# A helical minibinder against a DUF1837 domain-containing protein

The binder covers a mixed surface on a DUF1837 domain-containing protein from Bacillota: the N-terminal segment and its strand, the end of a helix, and neighbouring loops. Hydrophobic side chains lie here among acidic ones and exposed backbone groups. The 82-residue minibinder meets them with two helices.

Target sequence: MGDVIECFNISDKGHSLSNVIFIRIEPSDLKVTINDIISSLNNLSWIETFDEEYIKNSFEIRANATAERLSSQLKHFQQDKVTTEIGETVVSELSRLAIVNELDYLDIPLAELFKQQIAGNPGFDFFSETLSQFIVFGEAKYVSNSNGYGKSLAQIERFIREKRDVSDLNDIDKFVSITSLNNHTQNHKAFACAFSATSIETETIINHILKNKNFNKIKYHKEIILIAVNV

Starting binder: QNLYDGASPEERKRLREIAKQQYKFRLERWNKYKDAMSPELQQAYKEKTLKILKYYLGSLVDHLTSDSLFEDSFDISKYTSN

All structures and outcomes here are computed predictions, and none is measured in an experiment. Each variant is built on the running best, initially the starting binder, and compared with it. Substituted residues belong to the binder, and their contact partners to the target.

## The central faces of the two helices

Phe25Val + Glu28Asp + Ala36Gly alters helix 1, where Phe25 rests on target Cys7, Phe8 and Leu103, Glu28 sits near the like-charged Asp12, and Ala36 grazes Leu131. Predicted affinity falls sharply, and no reliable pose emerges. Valine is probably too short for that hydrophobic patch, though the other substitutions may also weaken the helix.

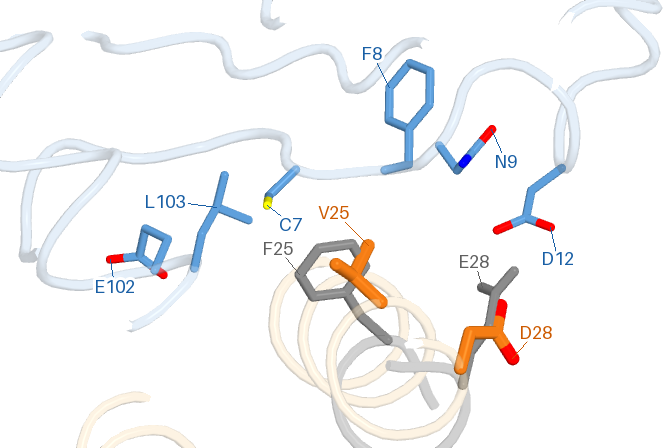
Phe25Val and Glu28Asp near target Cys7, Phe8, Asp12 and Leu103, with old side chains gray, new ones orange and target residues blue. Throughout, dashed lines are the polar contacts of just the one model drawn; some don't hold up in repeat predictions, and the text doesn't count them.

Arg26Gly + Lys48Val replaces two residues that form salt bridges with target Asp104; Lys48, on helix 2, also hydrogen-bonds to the Asn101 backbone. The result is a large fall in predicted affinity, with the binder's placement uncertain. Leaving Asp104 without either positive partner is a plausible cause.

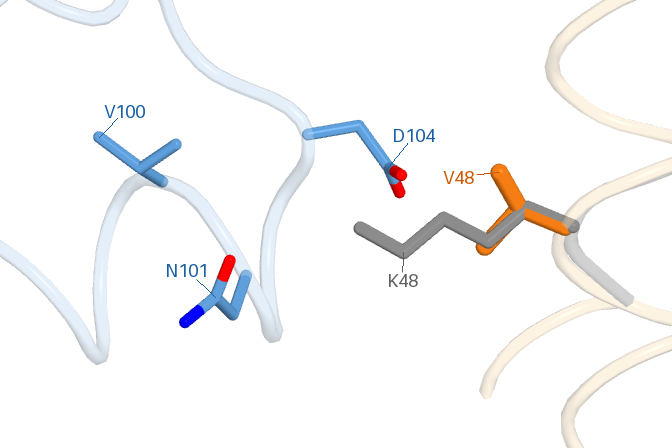
Lys48Val, overlaid on the earlier pose, with target Val100, Asn101 and Asp104.

In Lys32Ala + Leu41Lys + Tyr45Ser, the first two original residues only brush target Ser18 and Leu131, respectively, while Tyr45 lies against Asp104. Predicted affinity falls steeply, leaving no convincing complex. Loss of the tyrosine ring may contribute.

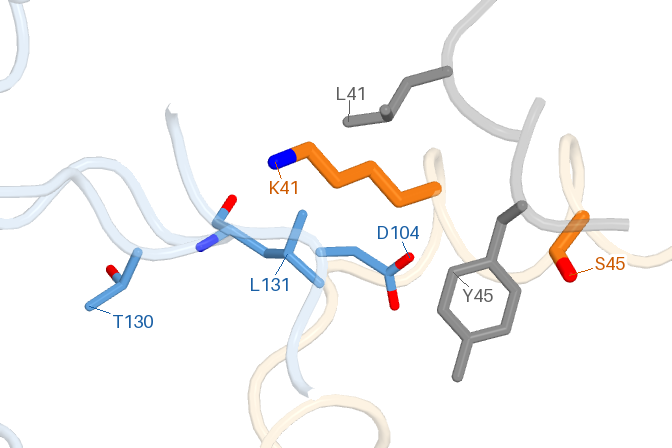
Tyr45Ser and Leu41Lys, overlaid beside target Asp104 and Leu131.

Leu41Arg + Tyr45Arg revisits the helix 2 positions beside target Leu131 and Asp104. Predicted affinity falls. Arg45 still meets Asp104, but the pose shifts: binder Arg26 trades Asp104 for Glu102, and Lys48 loses its backbone hydrogen bond. The added charges may disturb the existing polar network.

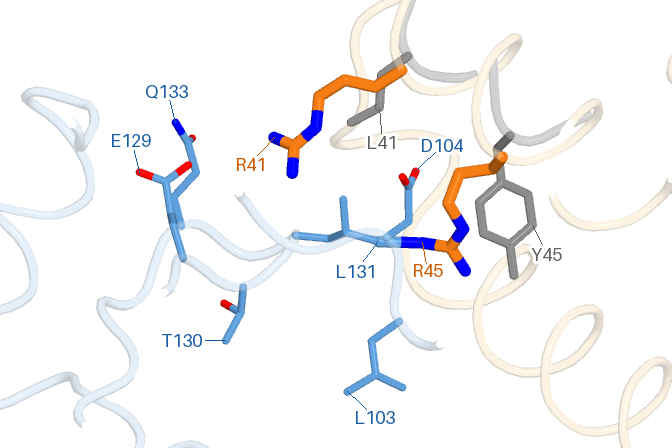
Tyr45Arg and Leu41Arg near target Asp104, Glu129 and Leu131.

Arg26Leu + Arg29Lys + Tyr33Ile runs along helix 1. Arg26 pairs with target Asp104, Arg29 packs against and hydrogen-bonds to Leu103 and Tyr105, and Tyr33 covers Leu131. Predicted affinity falls far, without a dependable pose. Lysine may be unable to reproduce arginine's branched hydrogen bonding.

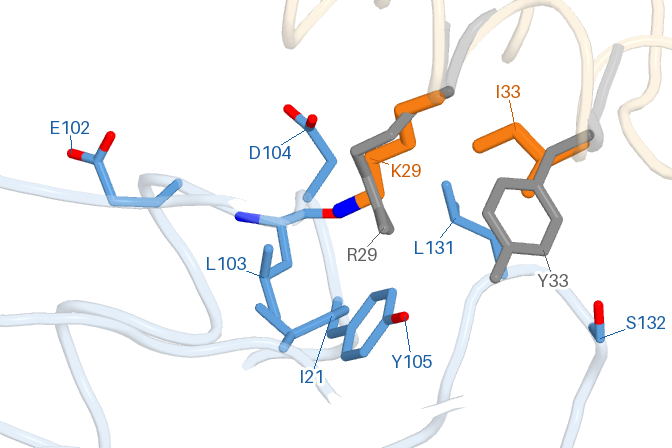
Arg29Lys and Tyr33Ile, overlaid beside target Leu103, Tyr105 and Leu131.

Lys48Tyr + Ile52Tyr puts rings where Lys48 engages target Asn101 and Asp104 and Ile52 touches Met1. There is a steep fall in predicted affinity and no settled pose. Lost charge and added bulk could both matter.

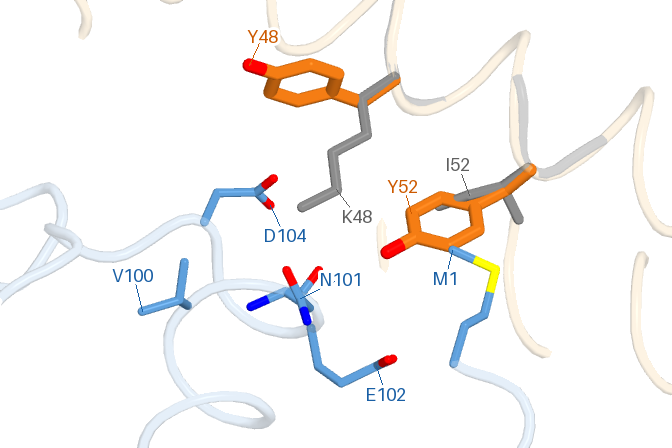
Lys48Tyr and Ile52Tyr, overlaid beside target Met1, Asn101 and Asp104.

Arg29Lys + Lys48Ala + Tyr56Asp changes both residues that hydrogen-bond to target backbone, at Leu103 and Asn101, plus a tyrosine skimming Met1. Predicted affinity falls heavily, and the binder cannot be placed reliably. Those backbone bonds may help hold the helices in register.

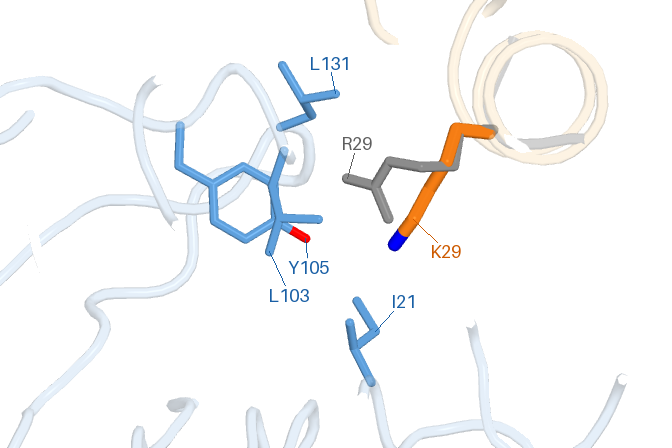
Arg29Lys, overlaid beside target Leu103 and Tyr105.

## Around target Glu102 and Asp104

Arg26Leu alone replaces one of the salt-bridge partners of target Asp104. Predicted affinity rises, making this the running best. Leu26 has no persistent target contact, so the contacts do not explain the gain. The result does suggest that Arg29Lys or Tyr33Ile drove the fall when they accompanied this substitution.

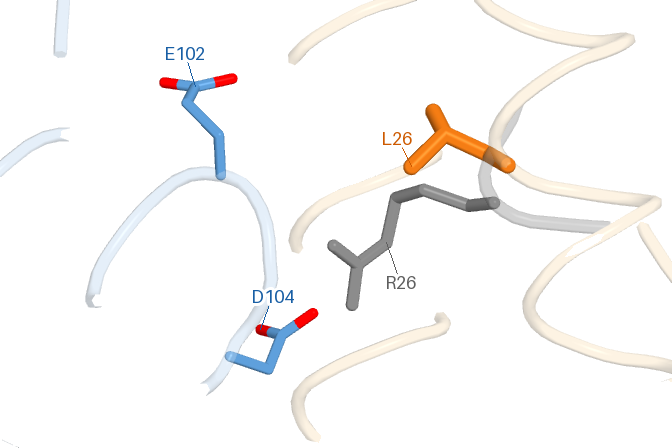
Arg26Leu near target Glu102 and Asp104.

Met37Ser + Lys48Ala changes a loop residue grazing target Leu131 and the lysine that now bonds to Asp104 and the backbone of Asn101 and Glu102. A large fall in predicted affinity follows, with no trustworthy pose. With Arg26 already gone, Asp104 probably loses its remaining salt bridge to the binder.

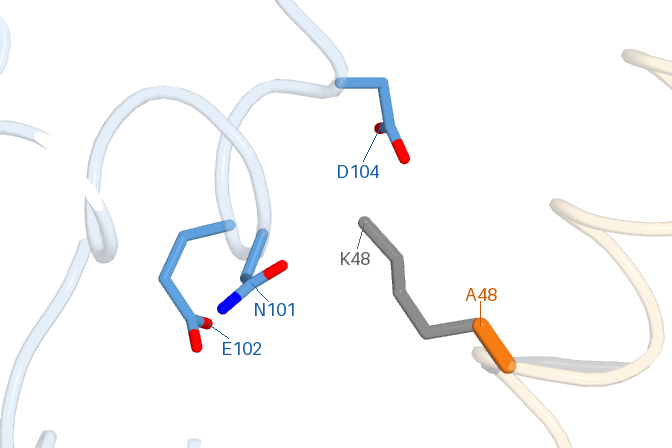
Lys48Ala, overlaid beside target Asn101, Glu102 and Asp104.

Gln22Lys + Leu26Arg + Leu27Lys replaces a glutamine just reaching target Cys7 and two leucines without lasting contacts. Predicted affinity rises, and all three substitutions carry forward. Lys22 pairs with Glu102 and Arg26 regains Asp104, while Lys27 finds no stable partner. Binder Met37 and Leu41 settle onto Leu131, though Arg29 loses its backbone bond. Matching both acidic residues may account for the gain.

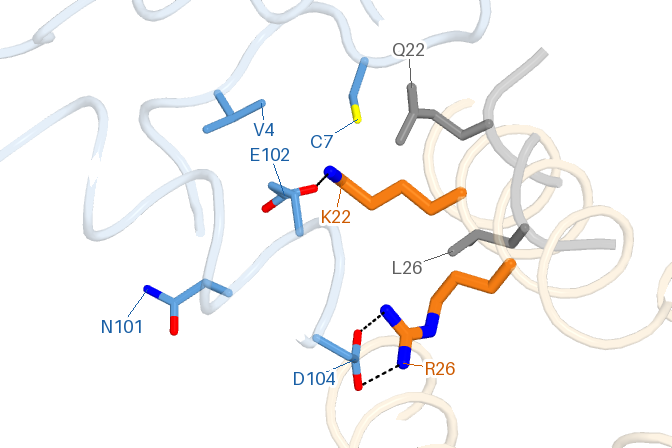
Gln22Lys and Leu26Arg near target Cys7, Glu102 and Asp104.

Ala36Gly + Leu41Arg + Lys48Glu alters two neighbours of target Leu131 and the lysine now holding Asp104 and the Val100 backbone. Here predicted affinity falls. Glu48 makes only glancing contact, presumably repelled by Asp104. Arg41 gains a salt bridge to Glu129 and a bond to the Asp104 backbone, which may partly compensate.

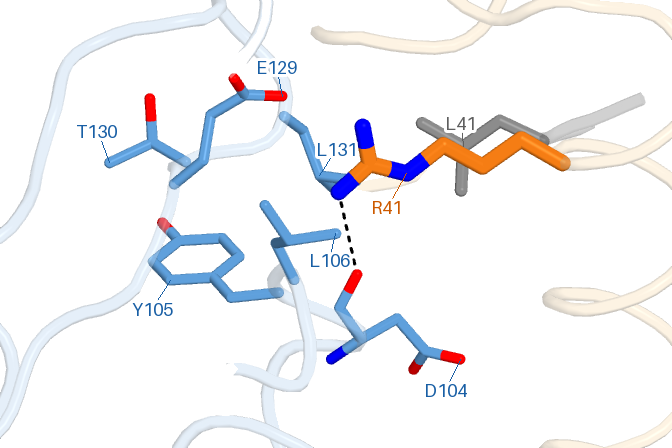
Leu41Arg near target Asp104, Glu129 and Leu131.

Tyr45Phe removes the hydroxyl from the ring lying against target Asp104. Predicted affinity is essentially unchanged, and the running best keeps tyrosine. Phe45 makes the same contact, suggesting that the hydroxyl contributes little.

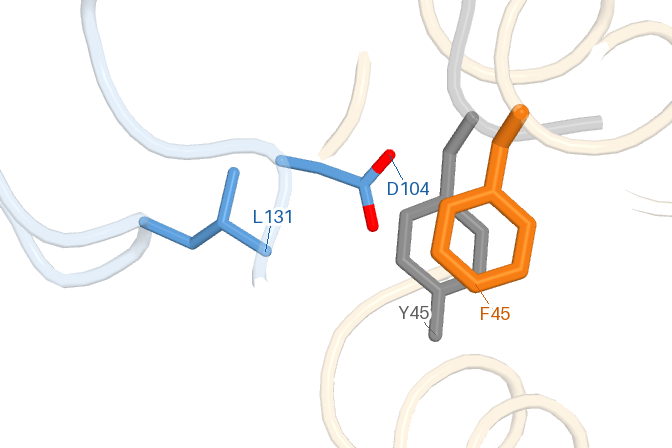
Tyr45Phe near target Asp104 and Leu131.

Lys22Arg + Arg26Val + Tyr45Thr changes the partner of target Glu102 and two partners of Asp104. Predicted affinity falls sharply. Arg22 keeps the salt bridge and adds contacts with Val4, Thr45 hydrogen-bonds to Asp104, and Val26 makes no regular contact. Binder Met37 and Leu41 lose their packing on Leu131, and the new polar bonds apparently cannot make up for what is lost.

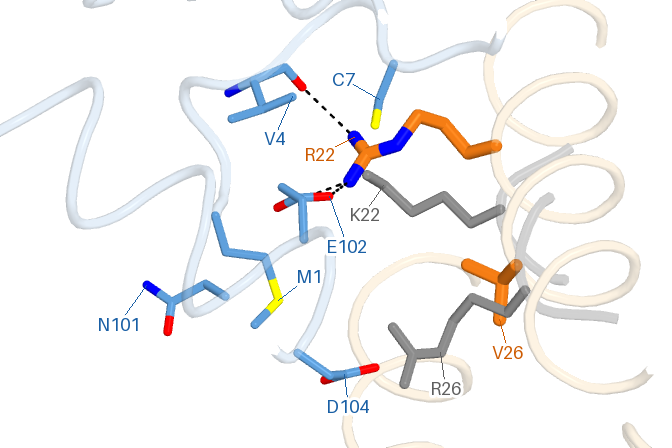
Lys22Arg and Arg26Val near target Val4, Glu102 and Asp104.

## The target's Leu131 loop and N-terminal strand

Tyr33Phe + Lys51Ser trims the ring on target Leu131 and a lysine in faint contact with Met1. The fall in predicted affinity is large, and the pose becomes uncertain. The contacts offer no clear explanation, since phenylalanine should preserve the packing.

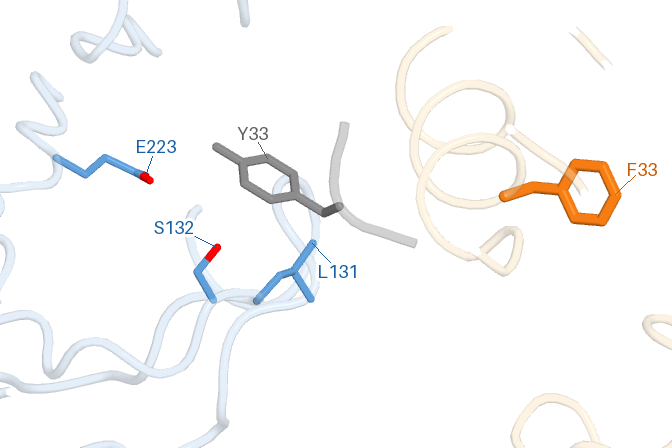
Tyr33Phe, overlaid beside target Leu131, Ser132 and Glu223.

Phe25Leu exchanges the ring spanning target Cys7, Phe8 and Leu103 for an aliphatic side chain. Predicted affinity falls steeply. Leu25 retains only Cys7, so this patch seems to need the reach of the ring as well as hydrophobicity.

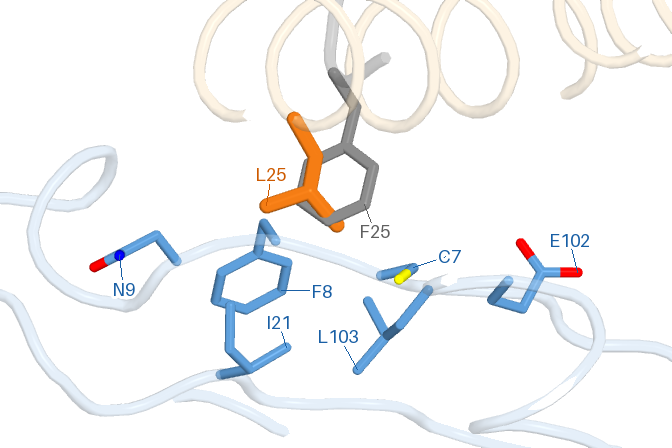
Phe25Leu near target Cys7, Phe8 and Leu103.

Arg26Thr + Leu41Val replaces a salt-bridge partner of target Asp104 and a leucine resting on Leu131. Predicted affinity falls a long way, with no well-defined complex. Both new residues are short and β-branched, which could cost reach and helix stability.

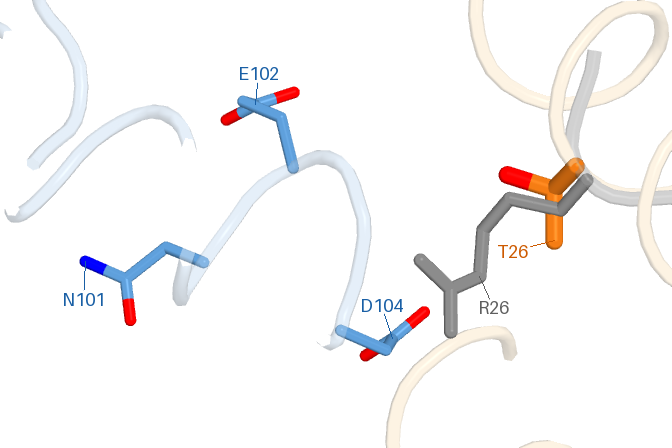
Arg26Thr near target Glu102 and Asp104.

Lys22His + Leu41Phe introduces rings at the positions contacting target Glu102 and Leu131. A rise in predicted affinity makes this the running best. His22 lies against Val4 and hydrogen-bonds to Glu102, while Phe41 spans Asp104 and Leu131. Binder Ile18 now meets Ile5, and Arg26 and Arg29 gain bonds to target backbone. A closer fit seems likely, though neither substitution can be credited alone.

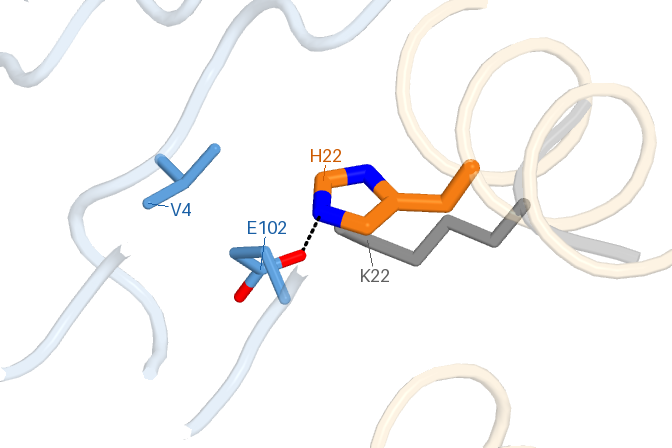
Lys22His near target Val4 and Glu102.

Ile18Lys + Ala44Lys changes the isoleucine on target Ile5 and an alanine with no consistent partner. Predicted affinity falls. Lys18 hydrogen-bonds to the Ile5 backbone and Lys44 stays unengaged, while binder His22 loses Val4 and Glu102, and Arg26 its backbone bond. Hydrophobic packing at position 18 may help seat this end of helix 1.

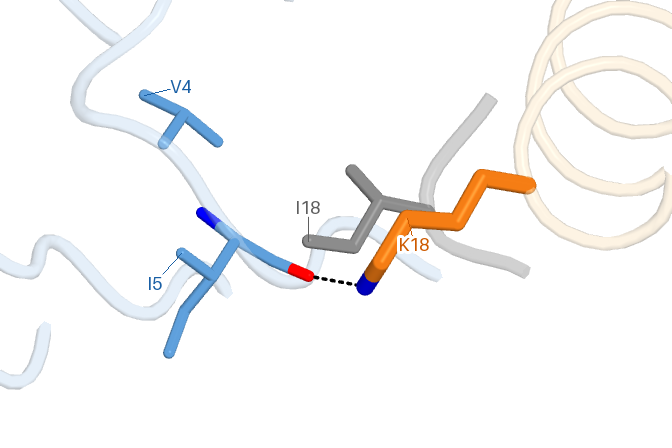
Ile18Lys near target Val4 and Ile5.

## The whole interface

The best design overall is the Lys22His + Leu41Phe variant, which differs from the start by Gln22His + Leu27Lys + Leu41Phe. Its predicted affinity is far higher than the starting binder's, and its interface is modelled with confidence.

Final binder: QNLYDGASPEERKRLREIAKQHYKFRKERWNKYKDAMSPEFQQAYKEKTLKILKYYLGSLVDHLTSDSLFEDSFDISKYTSN

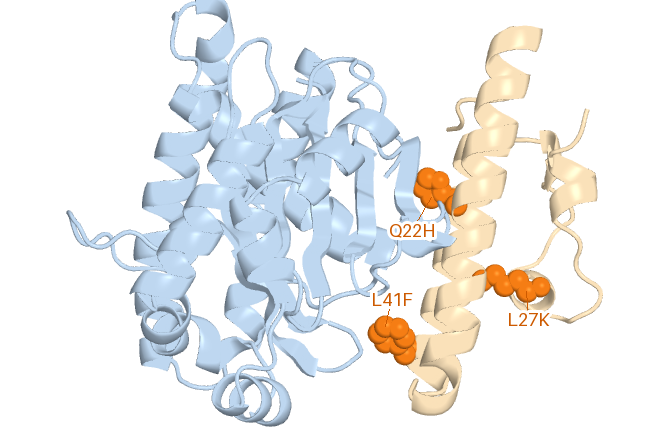
The final complex, with the target pale blue, the binder pale orange and side chains that differ from the start as orange spheres.

The predictions favor a binder that combines aromatic packing with positive side chains directed at target residues Val100 to Tyr105. The clearest preference is for binder Phe25 on target Cys7, Phe8 and Leu103. Binder Arg29 and Lys48 bond to target backbone, with Lys48 also pairing with Asp104. Every variant replacing either lowers predicted affinity, as does every variant replacing Tyr33, though always alongside other substitutions.

Around this core, the favored binder has Ile18 against the strand, His22 together with Phe41, and either tyrosine or phenylalanine at position 45. Binder Arg26 fits beside target Asp104, but leucine does better in the starting background, so that salt bridge appears optional. The predictions argue against shrinking the aromatic residues, removing or reversing the charge at binder position 48, and giving up packing for an extra hydrogen bond.